Designing a minibinder against the flagellar protein FliT

The surface that the binder covers on FliT, a flagellar protein from Paenibacillus, is built mostly from helices and mixes nonpolar side chains with polar and charged ones. The binder has 66 residues and lays its first helix across this surface.

Target sequence: MKSSAAENLLLELRDITRAISDLDLENEADYESLHSLQYDQAQLREQIDQLSQMKGFSYTESDKSILLECIELEKMNNEAFAQKRQAARMELNRINESRKSKNTYLGEYRQHVGYFIDSQQ

Starting binder: SIDKEEEKREDKIVNTLDILERISEYRIIIMTIFFYIQLFKGSGDGKEVEKIKEIIEEAEEFLEKL

Predicted starting complex, target first:
């Protein structure tokens, strides 16, 4: 039974995922924190993948509870980013309307962003 | 002319933020897939995973442009 090793990694991963959900995505300084935290998530993901593939491994009920909490936190992160991108589109539209010379370029850029967001959900 | 320089600076800032947001969204999708895969390991319910893999491939193509 490898519950202590998996549980510690999952708890650390949840704490990082929660730290991401607590970031203020309107604050550009938090983007460096976001990048660092997401890098840490990737490192922990690799460790958990390796552990979870070992013969005889299974998650405990406590482990599954942590995983469910992480899923809810990532849903919050996903919604926060969707709102951030929508707010950015509205701000770009306001800037574009006051300047006009950027309309064509911004329109094409927003179209690419819209494809990505729509494809995710 | 000063207005032109401000427009170029604003365009660069907007492009940088948009790329960072794309990278962050890509990573959120990867973590979401990871959590579901761990939770339902061996279940065989991969429909959401396959949709998200397609999104990840598109996001990777956009990331390679930078």
């Amino acid at each position: 039974m490898k519950s202590s090793a998996a549980e510690n990694l999952l708890l650390e991963l949840r704490d990082i995922t929660r730290a991401i959900s607590d970031l203020d995505l309107e604050n550009e300084a938090d983007y460096e924190s976001l990048h660092s935290l997401q890098y840490d998530q990737a490192q922990l993901r690799e460790q958990i993948d390796q552990l979870s593939q070992m013969k005889g491994f299974s998650y405990t009920e406590s482990d599954k509870s942590i995983l469910l909490e992480c899923i809810e936190l990532e849903k919050m992160n996903n919604e926060a980013f969707a709102q951030k991108r929508q707010a950015a589109r509205m701000e770009l539209n306001r800037i574009n309307e006051s300047r006009k010379s950027k309309n064509t370029y911004l329109g094409e850029y927003r179209q690419h962003v819209g494809y990505f967001i729509d494809s995710q959900q | 002319s000063i207005d032109k320089e401000e427009e170029k600076r604003e365009d660069k800032i907007v492009n940088t933020l948009d790329i960072l947001e794309r990278i962050s969204e890509y990573r959120i999708i990867i973590m979401t897939i990871f959590f579901y895969i761990q939770l339902f390991k061996g279940s065989g319910d991969g429909k959401e995973v396959e949709k998200i893999k397609e999104i990840i491939e598109e996001a990777e193509e956009f990331l390679e442009k930078l």

All structures and outcomes here come from computation, and none from experiment. Each trial makes replacements in the working design, the best binder so far, and is compared with it.

In trial 1, the binder with F34G+L39F is predicted to underperform the working design by a wide margin. No reliable pose emerges, so we reason from the old contacts. Binder F34 rests on target R45, I48 and D49, and binder L39 on target K64, L67 and L68. Glycine gives up that packing and tends to destabilize helices, while phenylalanine may crowd its site. Neither is kept.

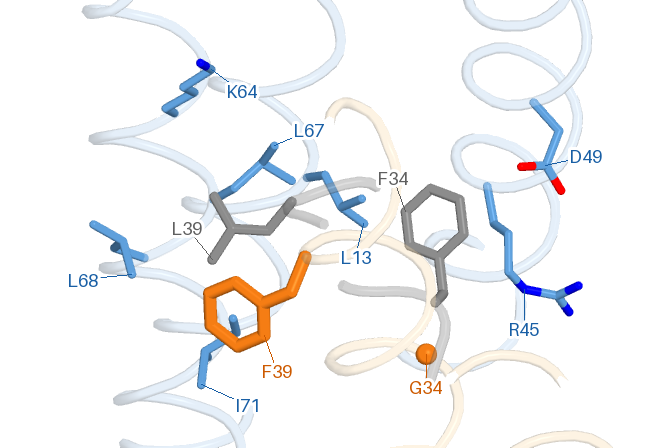
F34G+L39F, laid onto the earlier pose near target R45, D49, L67 and L68, with old side chains gray, new ones orange and target residues blue. The close-ups each come from a single predicted structure, whose polar contacts are dashed; some don't hold up in repeat predictions, and the text doesn't count them.

Trial 2 tests E10R+R27K, and the predicted strength of binding persists. Binder position 10 trades its salt bridge to target R99 for packing on L92 and I95, with like charges now close together. Binder K27 still meets target Q38 but lacks the arginine's hydrogen bond to H35. The pose shifts, and gains and losses may cancel. The working design stays.

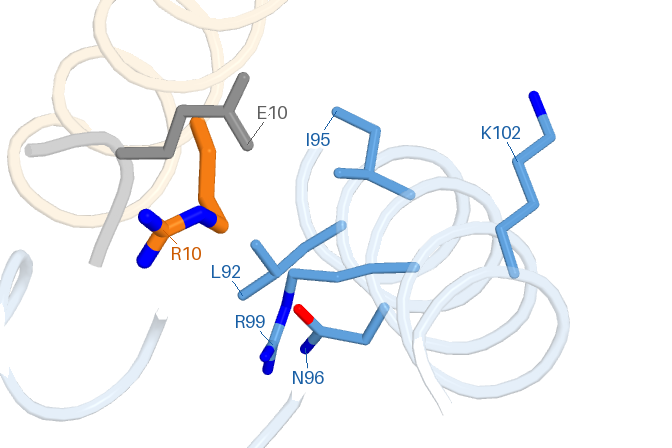
E10R beside target L92, I95 and R99.

With I28V+M31E+Q38K in trial 3, the modelled hold on the target loosens sharply, and the binder cannot be placed with confidence. Binder M31 had lain against target L13, Q41 and E74, so a glutamate there would probably face a like charge. Lysine may not reproduce the hydrogen bonds from binder Q38 to target D49 and Y59, and valine offers target F81 less surface. The set is discarded.

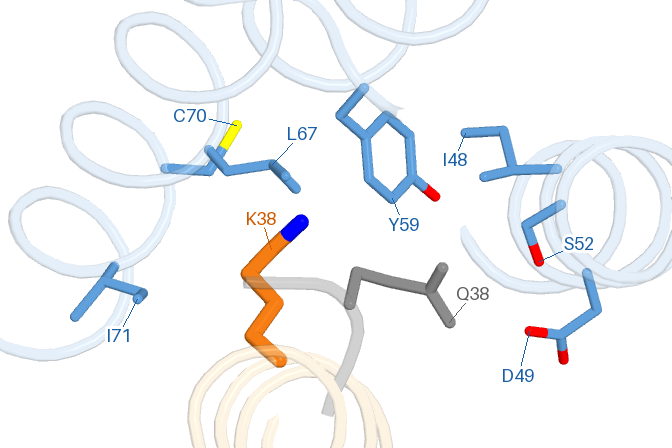
Q38K, laid onto the earlier pose, among target D49, Y59 and L67.

In trial 4, the binder with E21R+F34L+Q38L is predicted to fall far short of the working design, and its pose is uncertain. Leucine cannot make the hydrogen bonds of binder Q38, and it is smaller than the ring at 34. Arginine at binder position 21 brings positive charge toward target K84. Any of these could contribute, and none is carried forward.

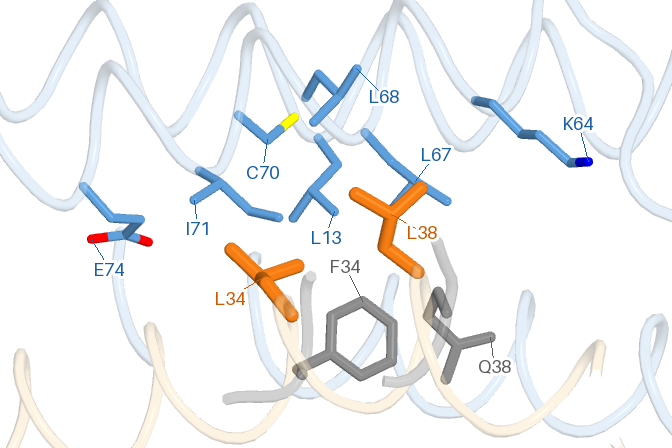
Q38L+F34L, shown with target L13, L67, I71 and E74.

For the R22A+M31Q variant of trial 5, the expected strength of binding shrinks, and no dependable pose results. Removing binder R22 should ease repulsion from target R85, so suspicion falls on the polar amide replacing methionine beside target L13. The two are not tested separately, and both are dropped.

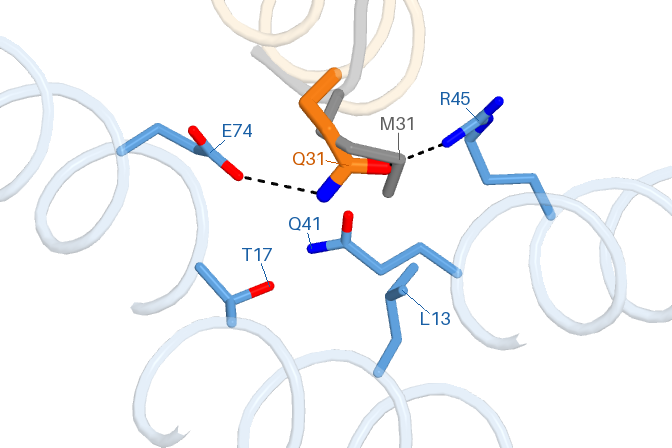
M31Q near target L13, Q41, R45 and E74.

With L17P+M31H+F35W in trial 6, the predicted hold loosens greatly, leaving no trustworthy pose. Binder L17 only grazes the target, but proline in mid-helix removes a backbone hydrogen bond. Histidine is stiffer and more polar than methionine, and tryptophan may be too large where binder F35 meets target C70 and I71. The working design is unchanged.

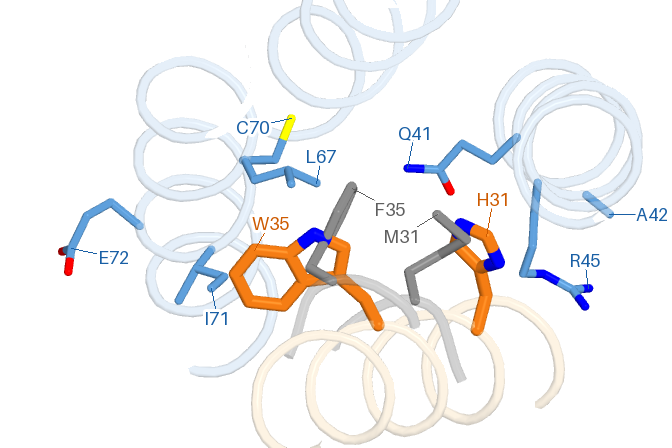
F35W+M31H, laid onto the earlier pose, near target Q41, R45, C70 and I71.

In trial 7, the binder with N15R+F34W+F35L is predicted to outbind the working design. Binder W34 keeps the packing on target R45, I48 and D49, reaches L13, and hydrogen bonds to D49, as an indole can and a phenyl ring cannot. Binder L35 stays on target C70 and I71 but withdraws from L13 and E74, perhaps making room for its larger neighbor. Binder R15 has no lasting contact. The pose shifts, and all three enter the working design with the credit undivided.

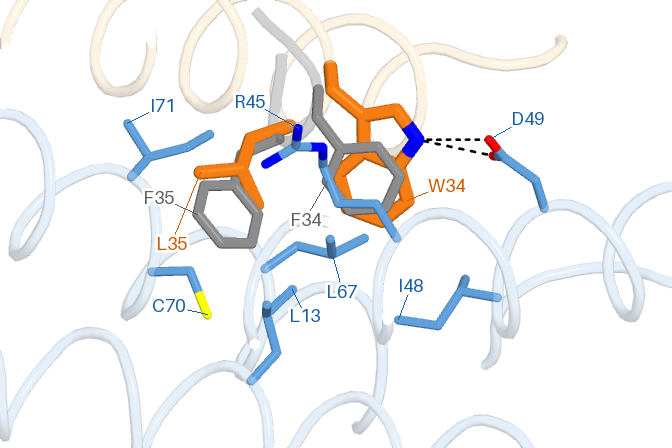
F34W+F35L against target L13, R45, D49, C70 and I71.

For R9L+V14I+L35Y in trial 8, the computed strength of binding shrinks. Binder Y35 adds contacts with target L13, L67 and E74, and binder I14 settles on target L92. However, binder position 9 leaves target E91, and binder S24 loses a hydrogen bond to target Q38. A large ring beside W34 may displace the helix slightly, so touching more residues need not mean fitting better. The set is rejected.

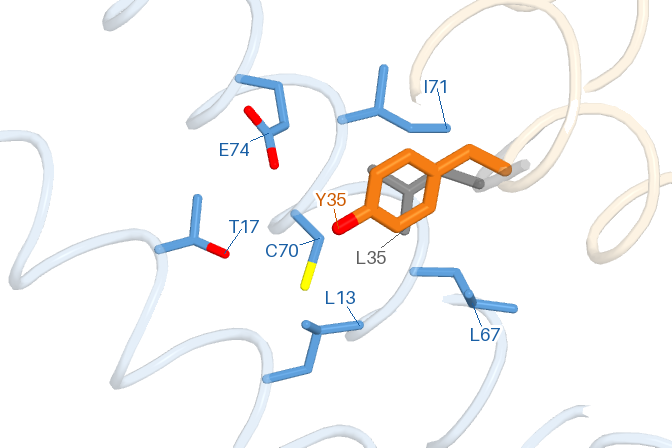
L35Y among target L13, L67, C70, I71 and E74.

With M31Y+L35V in trial 9, the modelled hold loosens drastically, and the pose is unreliable. Binder M31 fits among target L13, Q41, R45 and E74, where a rigid ring may not follow a flexible chain. Valine may be too short to cover target C70 and I71. Neither is retained.

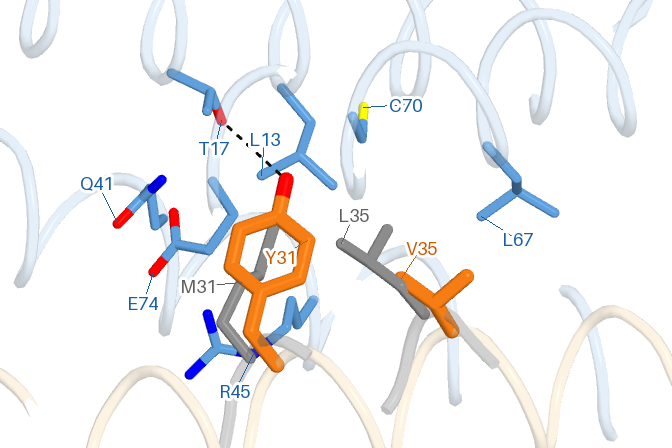
M31Y+L35V near target L13, Q41, R45 and C70.

In trial 10, the binder with I2Y+K12R+R15T is predicted to match the working design. These positions have little or no target contact before or after, with binder T15 just brushing target L92. The pose moves, exchanging some peripheral contacts for others, and the working design stands.

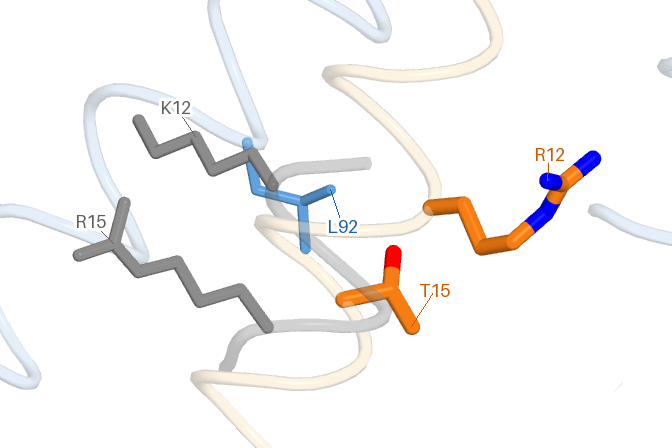
K12R+R15T near target L92, with the old binder laid onto the new pose.

For the D18I+E21F+G42V variant of trial 11, the predicted strength of binding grows. Binder positions 18 and 42 had no stable contact, and now I18 lies on target A88 and R89, and V42 on target Y59 and K64. Binder F21 gives up the glutamate's salt bridge to target R89 and rests on K84 and R85. Lysine and arginine have long hydrocarbon stems, which may explain why nonpolar residues suit this basic patch. The pose shifts, and all three are carried forward.

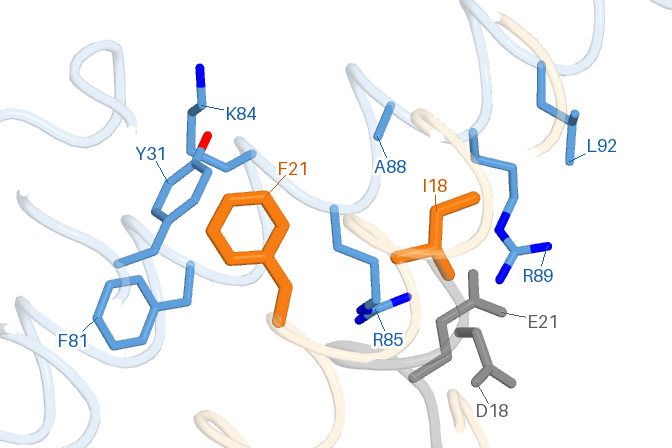
E21F+D18I beside target K84, R85, A88 and R89, with the old binder laid onto the new pose.

With E7P+S24P+I28S in trial 12, the expected hold is essentially unchanged. Binder P7 loses the salt bridge to target K102. Binder P24 gains packing on target L34 and keeps a backbone hydrogen bond to Q38, but lacks the serine's side-chain bond. Binder S28 trades some packing for hydrogen bonds to target E74 and N78. These exchanges seem to balance, and the set is not adopted.

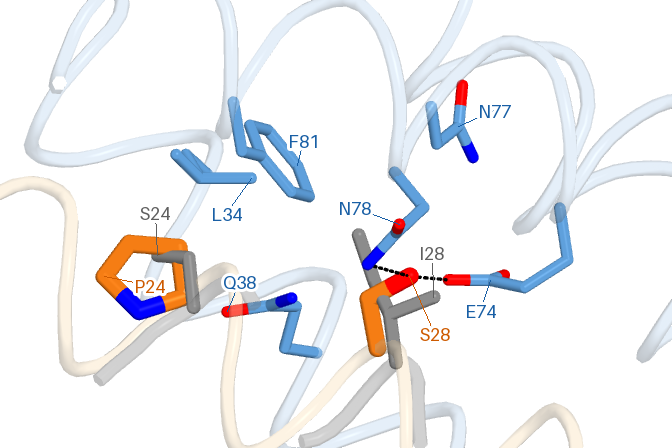
I28S+S24P near target L34, Q38, E74, N78 and F81.

In trial 13, the binder with L17I+L39V is predicted to perform about as well as the working design. Binder position 17 meets target Y31 either way, and the shorter binder V39 keeps target L67 and L68 while losing I71. Both sites appear to tolerate a similar aliphatic residue. The leucines stay.

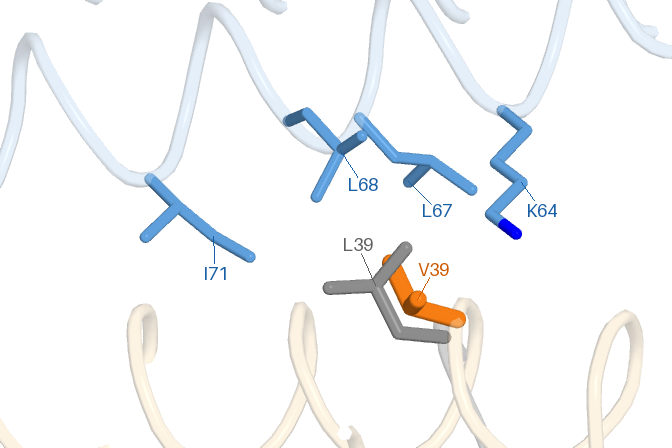
L39V beside target L67, L68 and I71.

For T32I+F62M in trial 14, the computed strength of binding persists. Binder position 32 goes from skimming target E74 to packing on E74 and K75, and M62, on the binder's second helix, newly reaches target N78. A salt bridge also forms between binder E58 and target K75. The contacts do not explain why this brings no gain, and the variant is set aside.

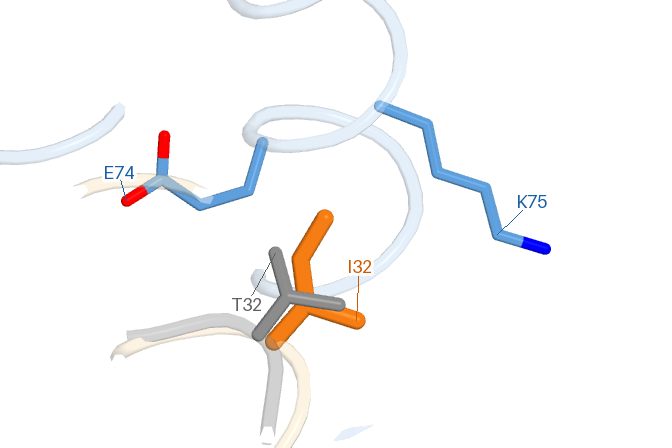
T32I next to target E74 and K75.

With E25D+Q38M in trial 15, the predicted hold loosens. Binder D25 keeps the salt bridge to target R85 but loses the glutamate's packing on F81, A82 and R85 and its hydrogen bond to the A82 backbone, probably for lack of reach. Binder M38 adds packing on target I48 but forfeits the hydrogen bond to Y59. The pose shifts, and both are dropped.

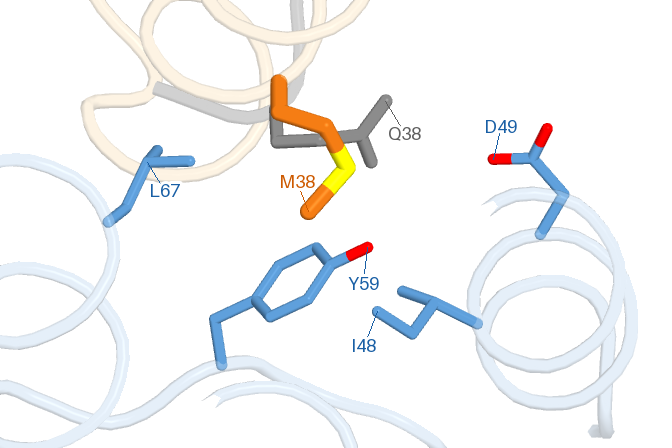
Q38M among target I48, D49, Y59 and L67.

In trial 16, the binder with L17I+F21Q is predicted to match the working design. Binder I17 again meets target Y31. Binder Q21 keeps the ring's contacts with target K84 and R85 and adds hydrogen bonds to Y31 and the K84 backbone, which may compensate for the lost aromatic surface. The working design keeps L17 and F21.

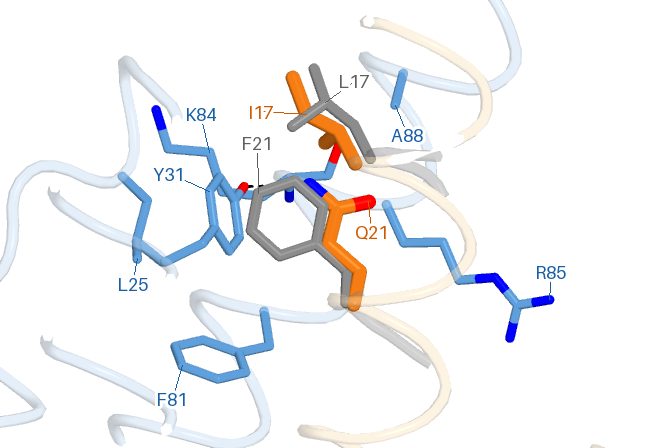
F21Q+L17I near target Y31, K84, R85 and A88.

For the S24I+I28S variant of trial 17, the modelled strength of binding grows. Binder I24 loses the serine's side-chain hydrogen bond to target Q38, keeps the backbone one, and packs on L34 as well as F81. Binder S28 again hydrogen bonds to target E74 and N78, and binder F21 gains contact with target L25 and F81. Since I28S brings no net gain alongside the prolines of trial 12, isoleucine at 24 plausibly helps, though it is never tested alone. Both join the working design.

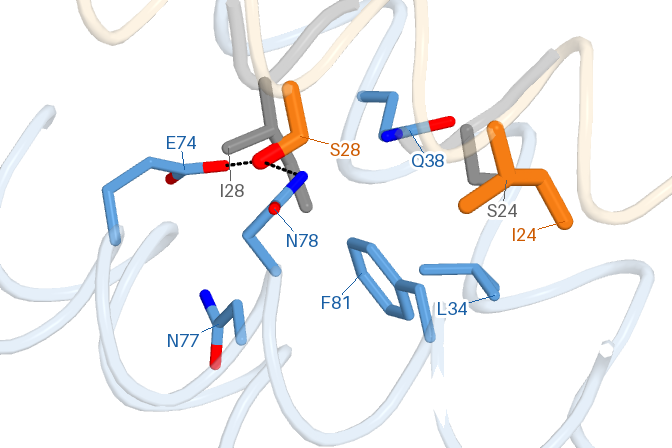
I28S+S24I against target L34, Q38, E74, N78 and F81.

With E7P+S43T in trial 18, the predicted hold tightens. Binder P7 gives up the glutamate's packing and salt bridge with target R99, and binder position 43 only grazes target K64 before and after. The contacts do not account for the improvement. Both replacements are carried forward.

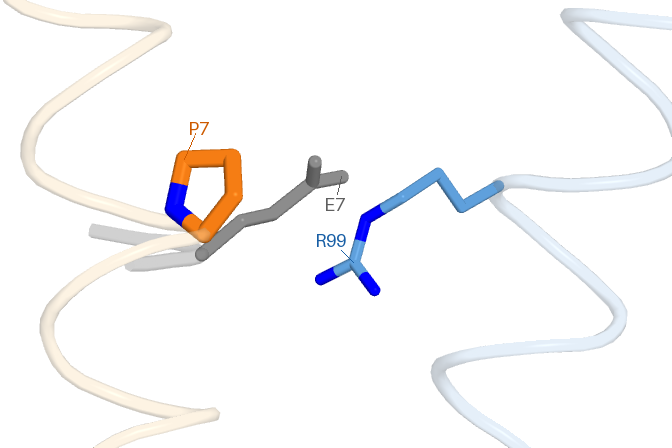
E7P near target R99.

In trial 19, the binder with F21Q+I29L+L35R is predicted to underperform the working design badly, and no credible pose is found. Binder F21 had lain among target L25, Y31, L34, F81, K84 and R85, although glutamine was tolerated there in trial 16. Binder I29 scarcely met target N78. The likeliest problem is arginine, which would push a charge against the nonpolar target C70 and I71. The set is discarded.

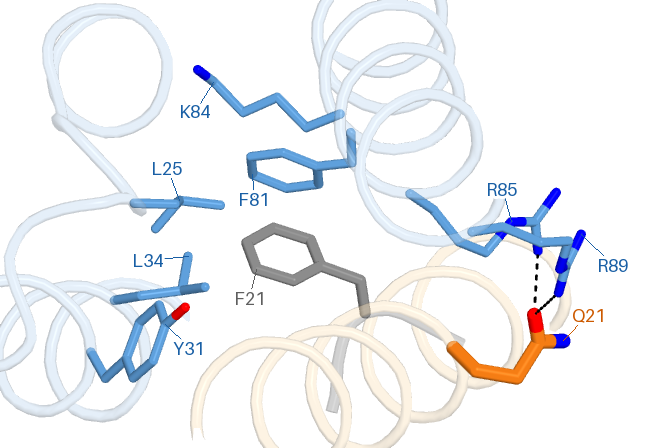
F21Q among target L25, Y31, L34, F81, K84 and R85.

The best design overall is the one from trial 18, which carries E7P+N15R+D18I+E21F+S24I+I28S+F34W+F35L+G42V+S43T. It is predicted to bind far better than the starting binder, and its interface is modelled with confidence.

Final binder: SIDKEEPKREDKIVRTLIILFRIIEYRSIIMTIWLYIQLFKVTGDGKEVEKIKEIIEEAEEFLEKL

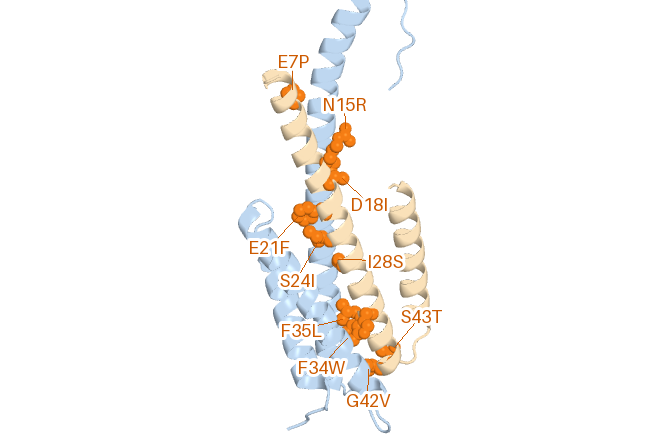
The whole final complex, with the target pale blue, the binder pale orange, and side chains that differ from the start as orange spheres.

What, then, does FliT want from a binder? Replacements always come in groups here, so each preference is an inference. Around target L13, C70 and I71, the predictions favor flexible methionine at binder position 31, tryptophan at 34 reaching target D49, and a medium-sized leucine at 35. They favor glutamine at 38 to hydrogen bond with target Y59, and aliphatic residues at 39 and 42 beside it.

Further along the target, the predictions favor isoleucine at binder position 18 against target A88 and R89, phenylalanine at 21, where glutamine can also serve, and isoleucine at 24 against target L34 and F81. Glutamate at 25 has the length to reach target A82 as well as R85, and serine at 28 suits target E74 and N78. What the predictions disfavor is replacing binder M31 or Q38, shrinking position 34, shortening E25, or putting a charge or a bulky polar ring at 35.